Engineer: The target is the bacterial crossover junction endodeoxyribonuclease RuvC: MRILGIDPGLQRTGWAVITLERFHPQVVEAGLIRTRARQTPEQRLQEIHLGVGEVIEALHPEVAVVEALYAHYRHPRTAILMGHARGVIFLAAAERNLPVKSYSATRIKKVLTGNGLASKAQVQRTVQAVLRLPLLPEPADVADALAVALCHAHTLRQERGAGWKPAAPAR

The starting minibinder is: MKIYIIKKPIGDNDEEKYKLYREIGEIASKHDFSFKTVRALNKRLAKSKDLKAMRKYLKEVDEEN

Backbone model:
Amino acid sequence: MRILGIDPGLQRTGWAVITLERFHPQVVEAGLIRTRARQTPEQRLQEIHLGVGEVIEALHPEVAVVEALYAHYRHPRTAILMGHARGVIFLAAAERNLPVKSYSATRIKKVLTGNGLASKAQVQRTVQAVLRLPLLPEPADVADALAVALCHAHTLRQERGAGWKPAAPAR
Amino acid sequence: MKIYIIKKPIGDNDEEKYKLYREIGEIASKHDFSFKTVRALNKRLAKSKDLKAMRKYLKEVDEEN
């Protein structure tokens, strides 16, 4: 009943593990895998792969949930590097027989706030409220990882008849 | 390396413990602490009954590294 949410990034990869309890999701642990500018791209990818593997082995999630890629036509190099980061995350999960799910940023925002175009601040406030955090979750990468995990938790609860219906079907 | 910002349990001196978990994450990032080291610090905080003593300890950890 543990869900690992991941917000991929070459420099900063957010991760969060939540438990899905009968009535309320709770944070187990959340954090950030950070790489450094002096590292080569392959060294950064190695850090991400190792870090995700350590999280899985320590916290024993039952599913990894990773934000789906969105190709940005103005920044194709960024999209390629994000694909590399996502790929090593998938590899770390596969090596440990951990199933992987993906949701788009729009889907995550819609599920959490009712607005697929929600701001970062709106998402952060919603994450804080749902998880009953005493302060706004920071940094944004960790808040985004929590949002990814919560999106899947909500989807699972809907599939089991827990009540909330999305305004539109996922694409 | 890894930064750990949020730790269970929440609701038990939750605001001050939450700030200290974030502080552990910041110290860990500054000094490139291993995952094992960060988990040990988080476990120590989780067991702590005296948060003033914990804060003093974290200042020493930050200064010694």

Analyst: Every structure and effect described here rests on a computed prediction of the interface, not on measurement.

Engineer: What does I3V+D32S do to the binder?

Analyst: It is predicted to be neutral, so the starting design remains the parent. In the binder's strand, V3 keeps the backbone hydrogen bond to target L32 but packs against target W15 instead. In a loop, S32 replaces a salt bridge to target R36 with a hydrogen bond.

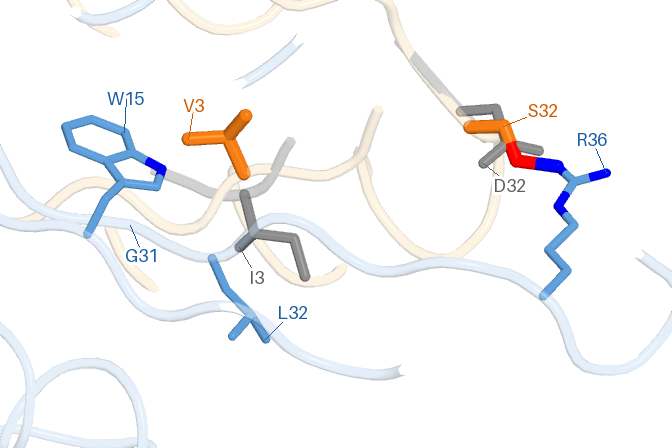
I3V+D32S near target W15, L32 and R36, with old side chains gray, new ones orange and target residues blue. Dashes in these pictures mark polar contacts in a single prediction; a bond that most other predictions lack is treated as absent in the text.

Engineer: And K2M+E15A?

Analyst: This mutant is also predicted to be neutral. Binder position 2 leaves target G51 and its salt bridge with E54 to lie against L32 and R34. In the binder's first helix, the small A15 only grazes target L135, where glutamate packed. Gains and losses may cancel.

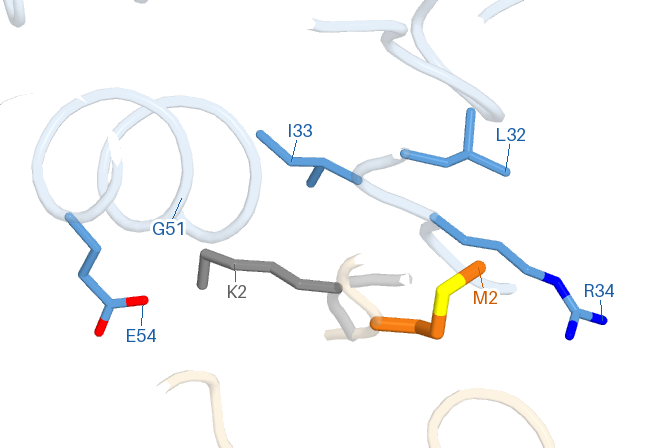
K2M with target L32, R34, G51 and E54.

Engineer: What about E15W?

Analyst: That swap is predicted to be deleterious and is dropped. The parent's E15 rests on target L135, whereas the mutant cannot be placed reliably. Tryptophan may be too bulky there.

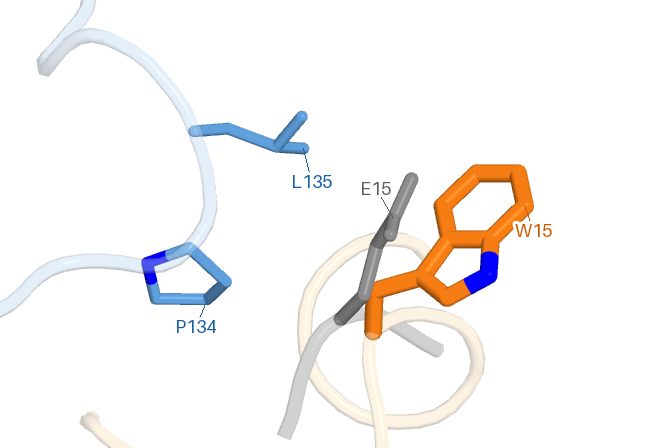
E15W beside target P134 and L135.

Engineer: How does I6L+K8M fare?

Analyst: The prediction is neutral. Binder L6 retains the backbone bond to target A30 but loses isoleucine's packing on A30 and V142. Position 8 moves from target V27 to L133, a hydrophobic partner for methionine that may compensate.

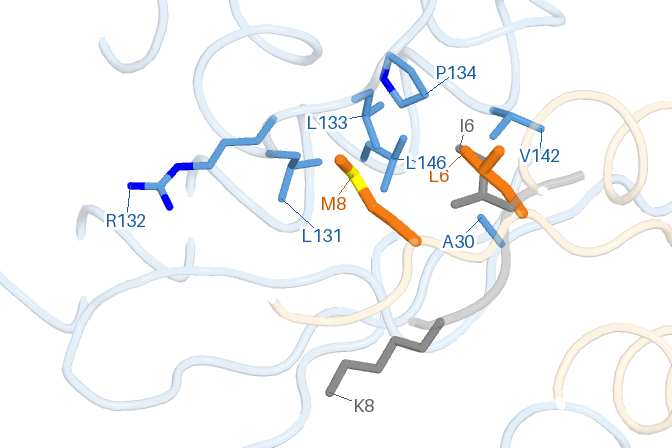
I6L+K8M with target A30, L133 and V142.

Engineer: And I5D+F35R?

Analyst: The pair is predicted to be deleterious, with no dependable pose. In the parent, I5 touches target P139, and F35, in the second helix, lies on target E54, V55 and A58. Charges plausibly suit these largely nonpolar contacts poorly, but neither swap can be blamed alone.

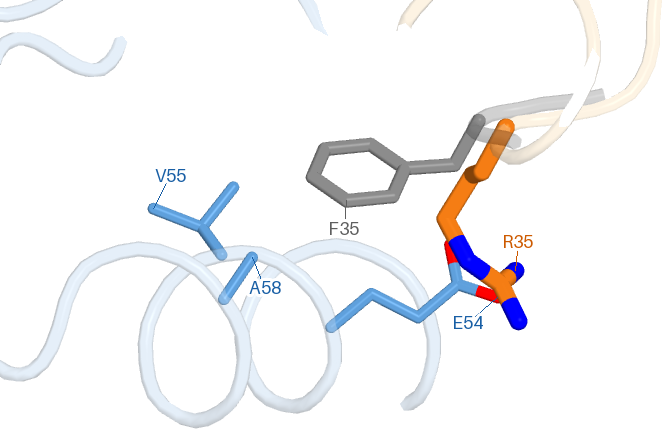
F35R laid onto the parent's pose, near target E54, V55 and A58.

Engineer: What happens with I5V+Y18W?

Analyst: It is predicted to be neutral. Binder V5 loses the backbone bond to target A30 and the packing on P139. In the first helix, W18 covers target L133 and P134 where tyrosine covered P134 and L135, so an aromatic ring still meets that nonpolar loop.

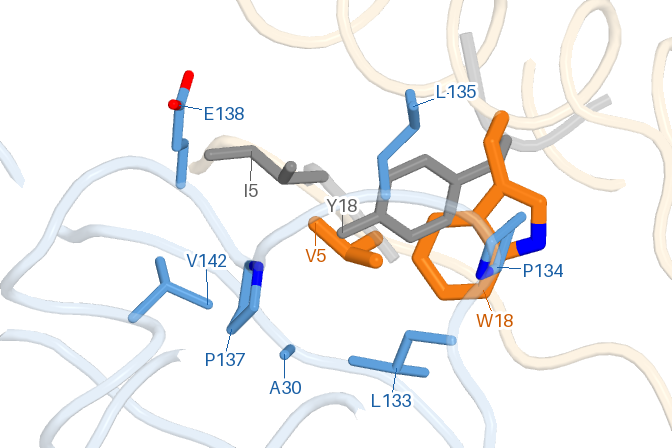
I5V+Y18W with target A30, L133, P134 and L135.

Engineer: What about I3V by itself?

Analyst: Alone, it is predicted to be neutral too. The shorter side chain again finds target W15, this time without the backbone bond to L32. Either branched hydrophobic residue seems acceptable here.

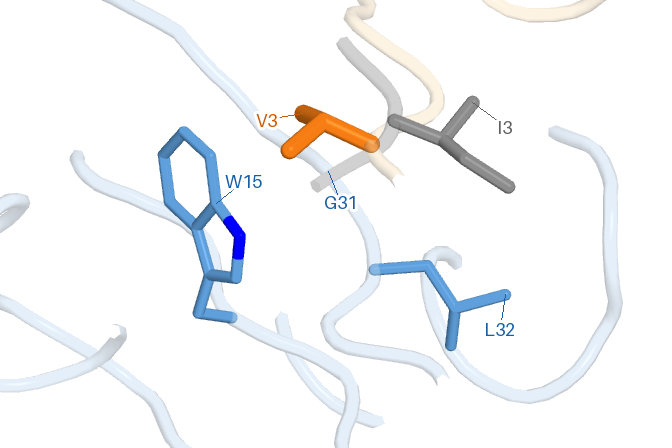
I3V beside target W15, G31 and L32.

Engineer: And E15K+S29E?

Analyst: A neutral effect is predicted. Binder K15 packs against target P134 and L135 despite the charge reversal, suggesting that charge matters little there. Binder position 29 exchanges its hydrogen bond to target R34 for packing and a salt bridge, without evident profit.

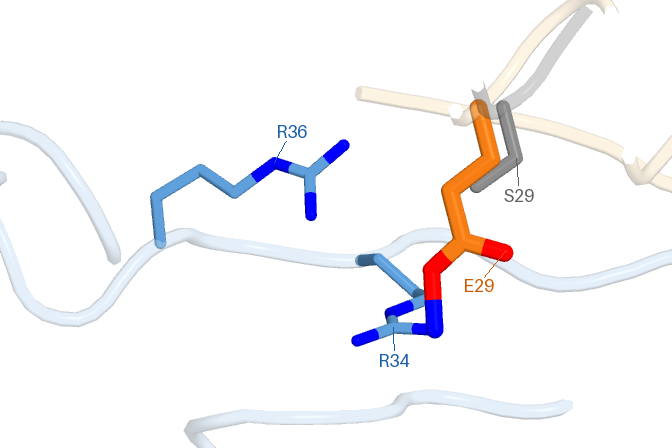
S29E with target R34 and R36.

Engineer: What does K8T+D32Q do?

Analyst: It is predicted to be neutral. Binder position 8 lets go of target V27 and finds no lasting partner. Q32 packs and hydrogen-bonds with target R36 in place of the salt bridge, which again looks dispensable.

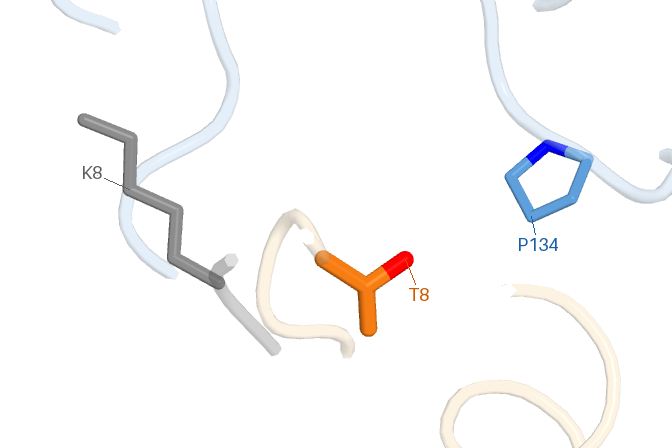
K8T near target P134, with the old binder laid onto the new pose.

Engineer: How about I5L+K8P?

Analyst: This mutant is predicted to be neutral, so the parent is still the starting design. Binder L5 only brushes target A30 and G31, losing the backbone bond and the P139 contact, and P8 scarcely reaches target V27. The contacts do not explain why these losses are tolerated.

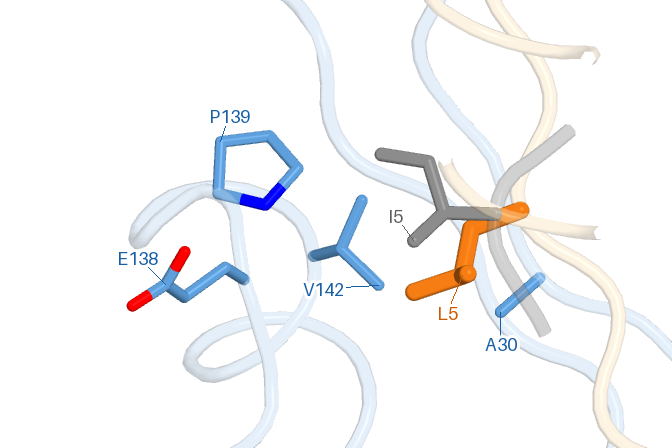
I5L with target A30, P139 and V142.

Engineer: And S29F?

Analyst: The swap is predicted to be beneficial, and this mutant becomes the parent. Serine, in the first helix, hydrogen-bonds to target R34. Phenylalanine instead lies against both R34 and R36, with a backbone hydrogen bond to R36. Arginine's flat charged group and long carbon chain make good surfaces for an aromatic ring, which may explain the gain. Binder E26 also acquires a salt bridge to target R34, although I6 loses its backbone bond to target A30.

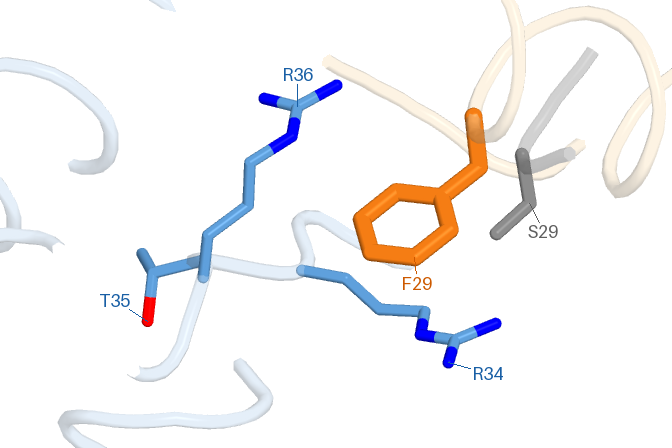
S29F beside target R34, T35 and R36.

Engineer: What does D14P do on that parent?

Analyst: It is predicted to be neutral and is not kept. Aspartate packs on target P134, while proline makes only glancing contact. The position lies early in the first helix, where proline is often tolerated.

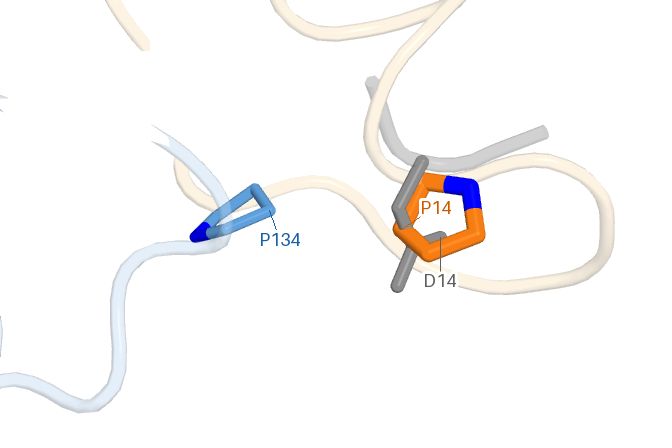
D14P beside target P134.

Engineer: And Y18E+R22Y?

Analyst: That pair is predicted to be strongly deleterious, and no trustworthy pose emerges. It removes both the ring resting on target P134 and L135 and the arginine that bridges to target E138. The new glutamate might also repel E138, though the swaps' effects cannot be separated.

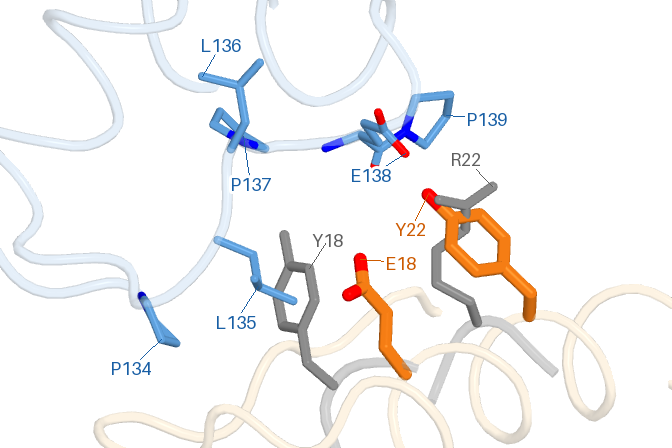
Y18E+R22Y with target P134, L135 and E138.

Engineer: How does K2D+K7P fare?

Analyst: Its predicted effect is neutral. Binder D2 leaves target G51 and E54 for a backbone bond with L32 and a salt bridge with R34. Meanwhile P7 loses lysine's packing on target V27 and V28, and binder I5 loses its backbone bond to target A30, possibly offsetting the new charge pair.

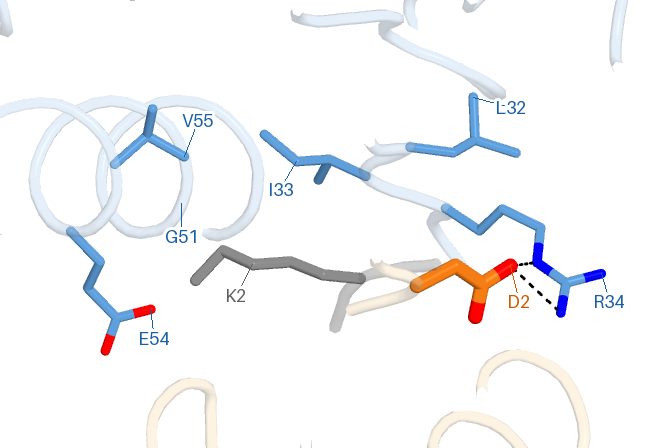
K2D with target L32, R34 and E54.

Engineer: What about Y18F+F29E?

Analyst: It is predicted to be deleterious, leaving the pose uncertain. Binder position 18 loses its hydroxyl, and position 29 loses the ring against target R34 and R36. Glutamate at 29 brought no gain earlier, so losing that ring is a plausible cause, but Y18F may contribute.

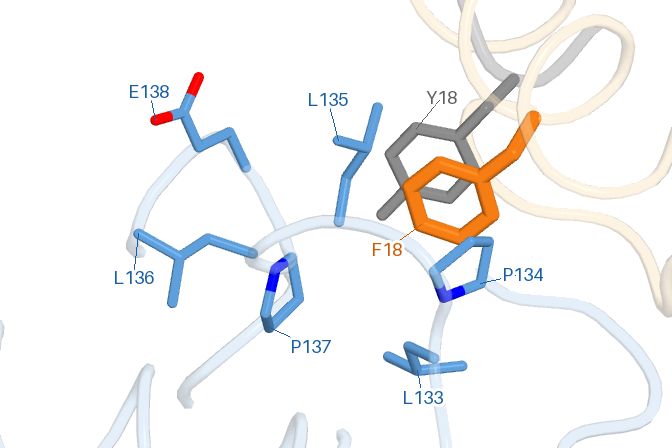
Y18F near target P134, L135 and E138.

Engineer: And Y18Q alone?

Analyst: The prediction is deleterious, so the parent still carries only S29F. Removing the aromatic packing on target P134 and L135 may be the cost, but there is no reliable pose to show what glutamine does.

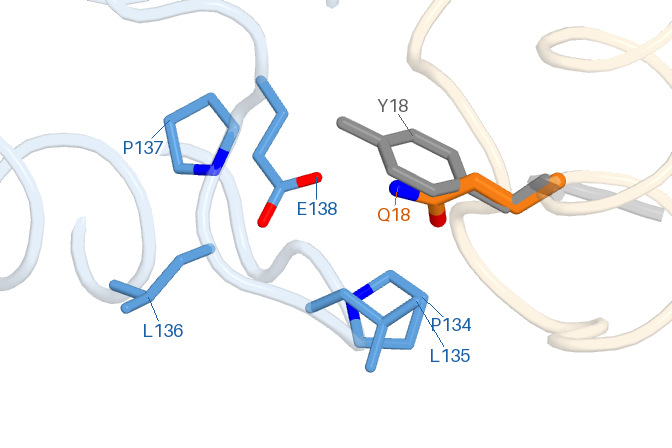
Y18Q near target P134, L135 and E138.

Engineer: What does Y4L+Y18I do?

Analyst: This mutant is predicted to be strongly deleterious, and its placement on the target is unclear. In the parent, Y4 in the strand lies against target W15 and E29, while Y18 covers target P134 and L135. Smaller aliphatic side chains may fill those sites less well, but the share of each swap is unknown.

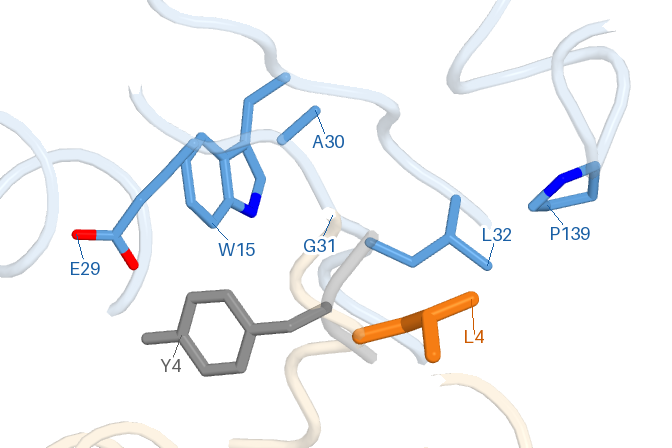
Y4L near target W15, E29, L32 and P139.

Engineer: What happens with D14P+Y18Q?

Analyst: Together they are predicted to be beneficial, and both join the parent. Binder P14 packs on target P134, as aspartate did. Q18 gives up tyrosine's contact with P134, keeps L135, and hydrogen-bonds to target E138 and the backbone of L136. Since one swap alone is neutral and the other deleterious, the gain belongs to the combination. Perhaps proline steadies the start of the helix so that glutamine can reach its polar partners.

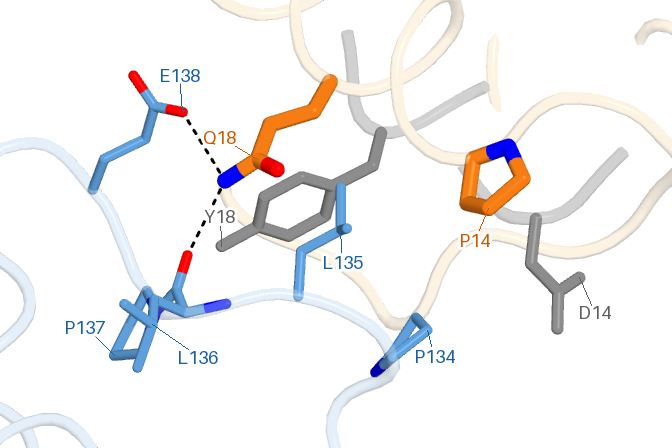
D14P+Y18Q with target P134, L135, L136 and E138.

Engineer: And K2E+N42A?

Analyst: The pair is predicted to be beneficial, and both swaps are kept. In this parent, binder K2 lies against target R34 and close to R36, a positive charge beside two others. Glutamate instead forms a salt bridge with R34, and it packs on target L32 and bonds to its backbone. The pose also shifts. Binder M1 gains packing on target I33 and V55, binder Y4 moves its backbone bond from target L32 to A30, and binder I6 loses its bond to A30 and its contact with target V142.

Position 42, in the second helix, has no lasting contact with the target before or after. The charge reversal is therefore the likelier cause, although no mutant isolates it, and the similar K2D brings no gain when paired with K7P on an earlier parent.

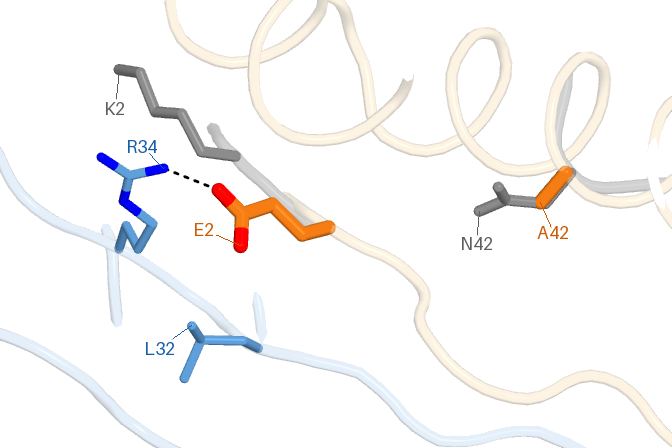
K2E+N42A with target L32 and R34, the old binder laid onto the new pose.

Engineer: Which design comes out best overall?

Analyst: The one carrying K2E+D14P+Y18Q+S29F+N42A. Together these swaps are predicted to be strongly beneficial relative to the start, and the interface is modelled with confidence. Its sequence is: MEIYIIKKPIGDNPEEKQKLYREIGEIAFKHDFSFKTVRALAKRLAKSKDLKAMRKYLKEVDEEN

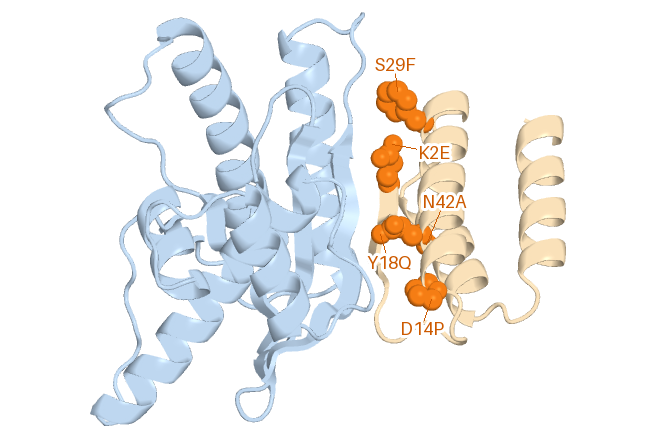
The whole final complex, with the target pale blue, the binder pale orange and the side chains that differ from the start as orange spheres.

Engineer: So what does this target want from a binder?

Analyst: The predictions favor a binder strand that pairs by backbone bonds with target V28, A30 and L32. Hydrophobic or aromatic side chains at binder positions 1 and 3 to 6 cover the surface around target W15, and glutamate at position 2 meets target R34. The first helix reaches two patches. At one, phenylalanine at 29 lies on target R34 and R36, flanked by salt bridges from binder E26 and D32, though uncharged polar residues also serve at 32. At the other, binder P14 and Q18 sit on the target loop from P134 to E138, and binder R22 pairs with E138. From the second helix, F35 packs on target W15, E54, V55 and A58, and R39 bridges to target E29.

The predictions argue against tryptophan at 15 and against glutamine at 18 without proline at 14. They also disfavor I5D+F35R, Y18E+R22Y, Y18F+F29E and Y4L+Y18I, each of which replaces at least one aromatic ring at the interface with a charged or aliphatic side chain.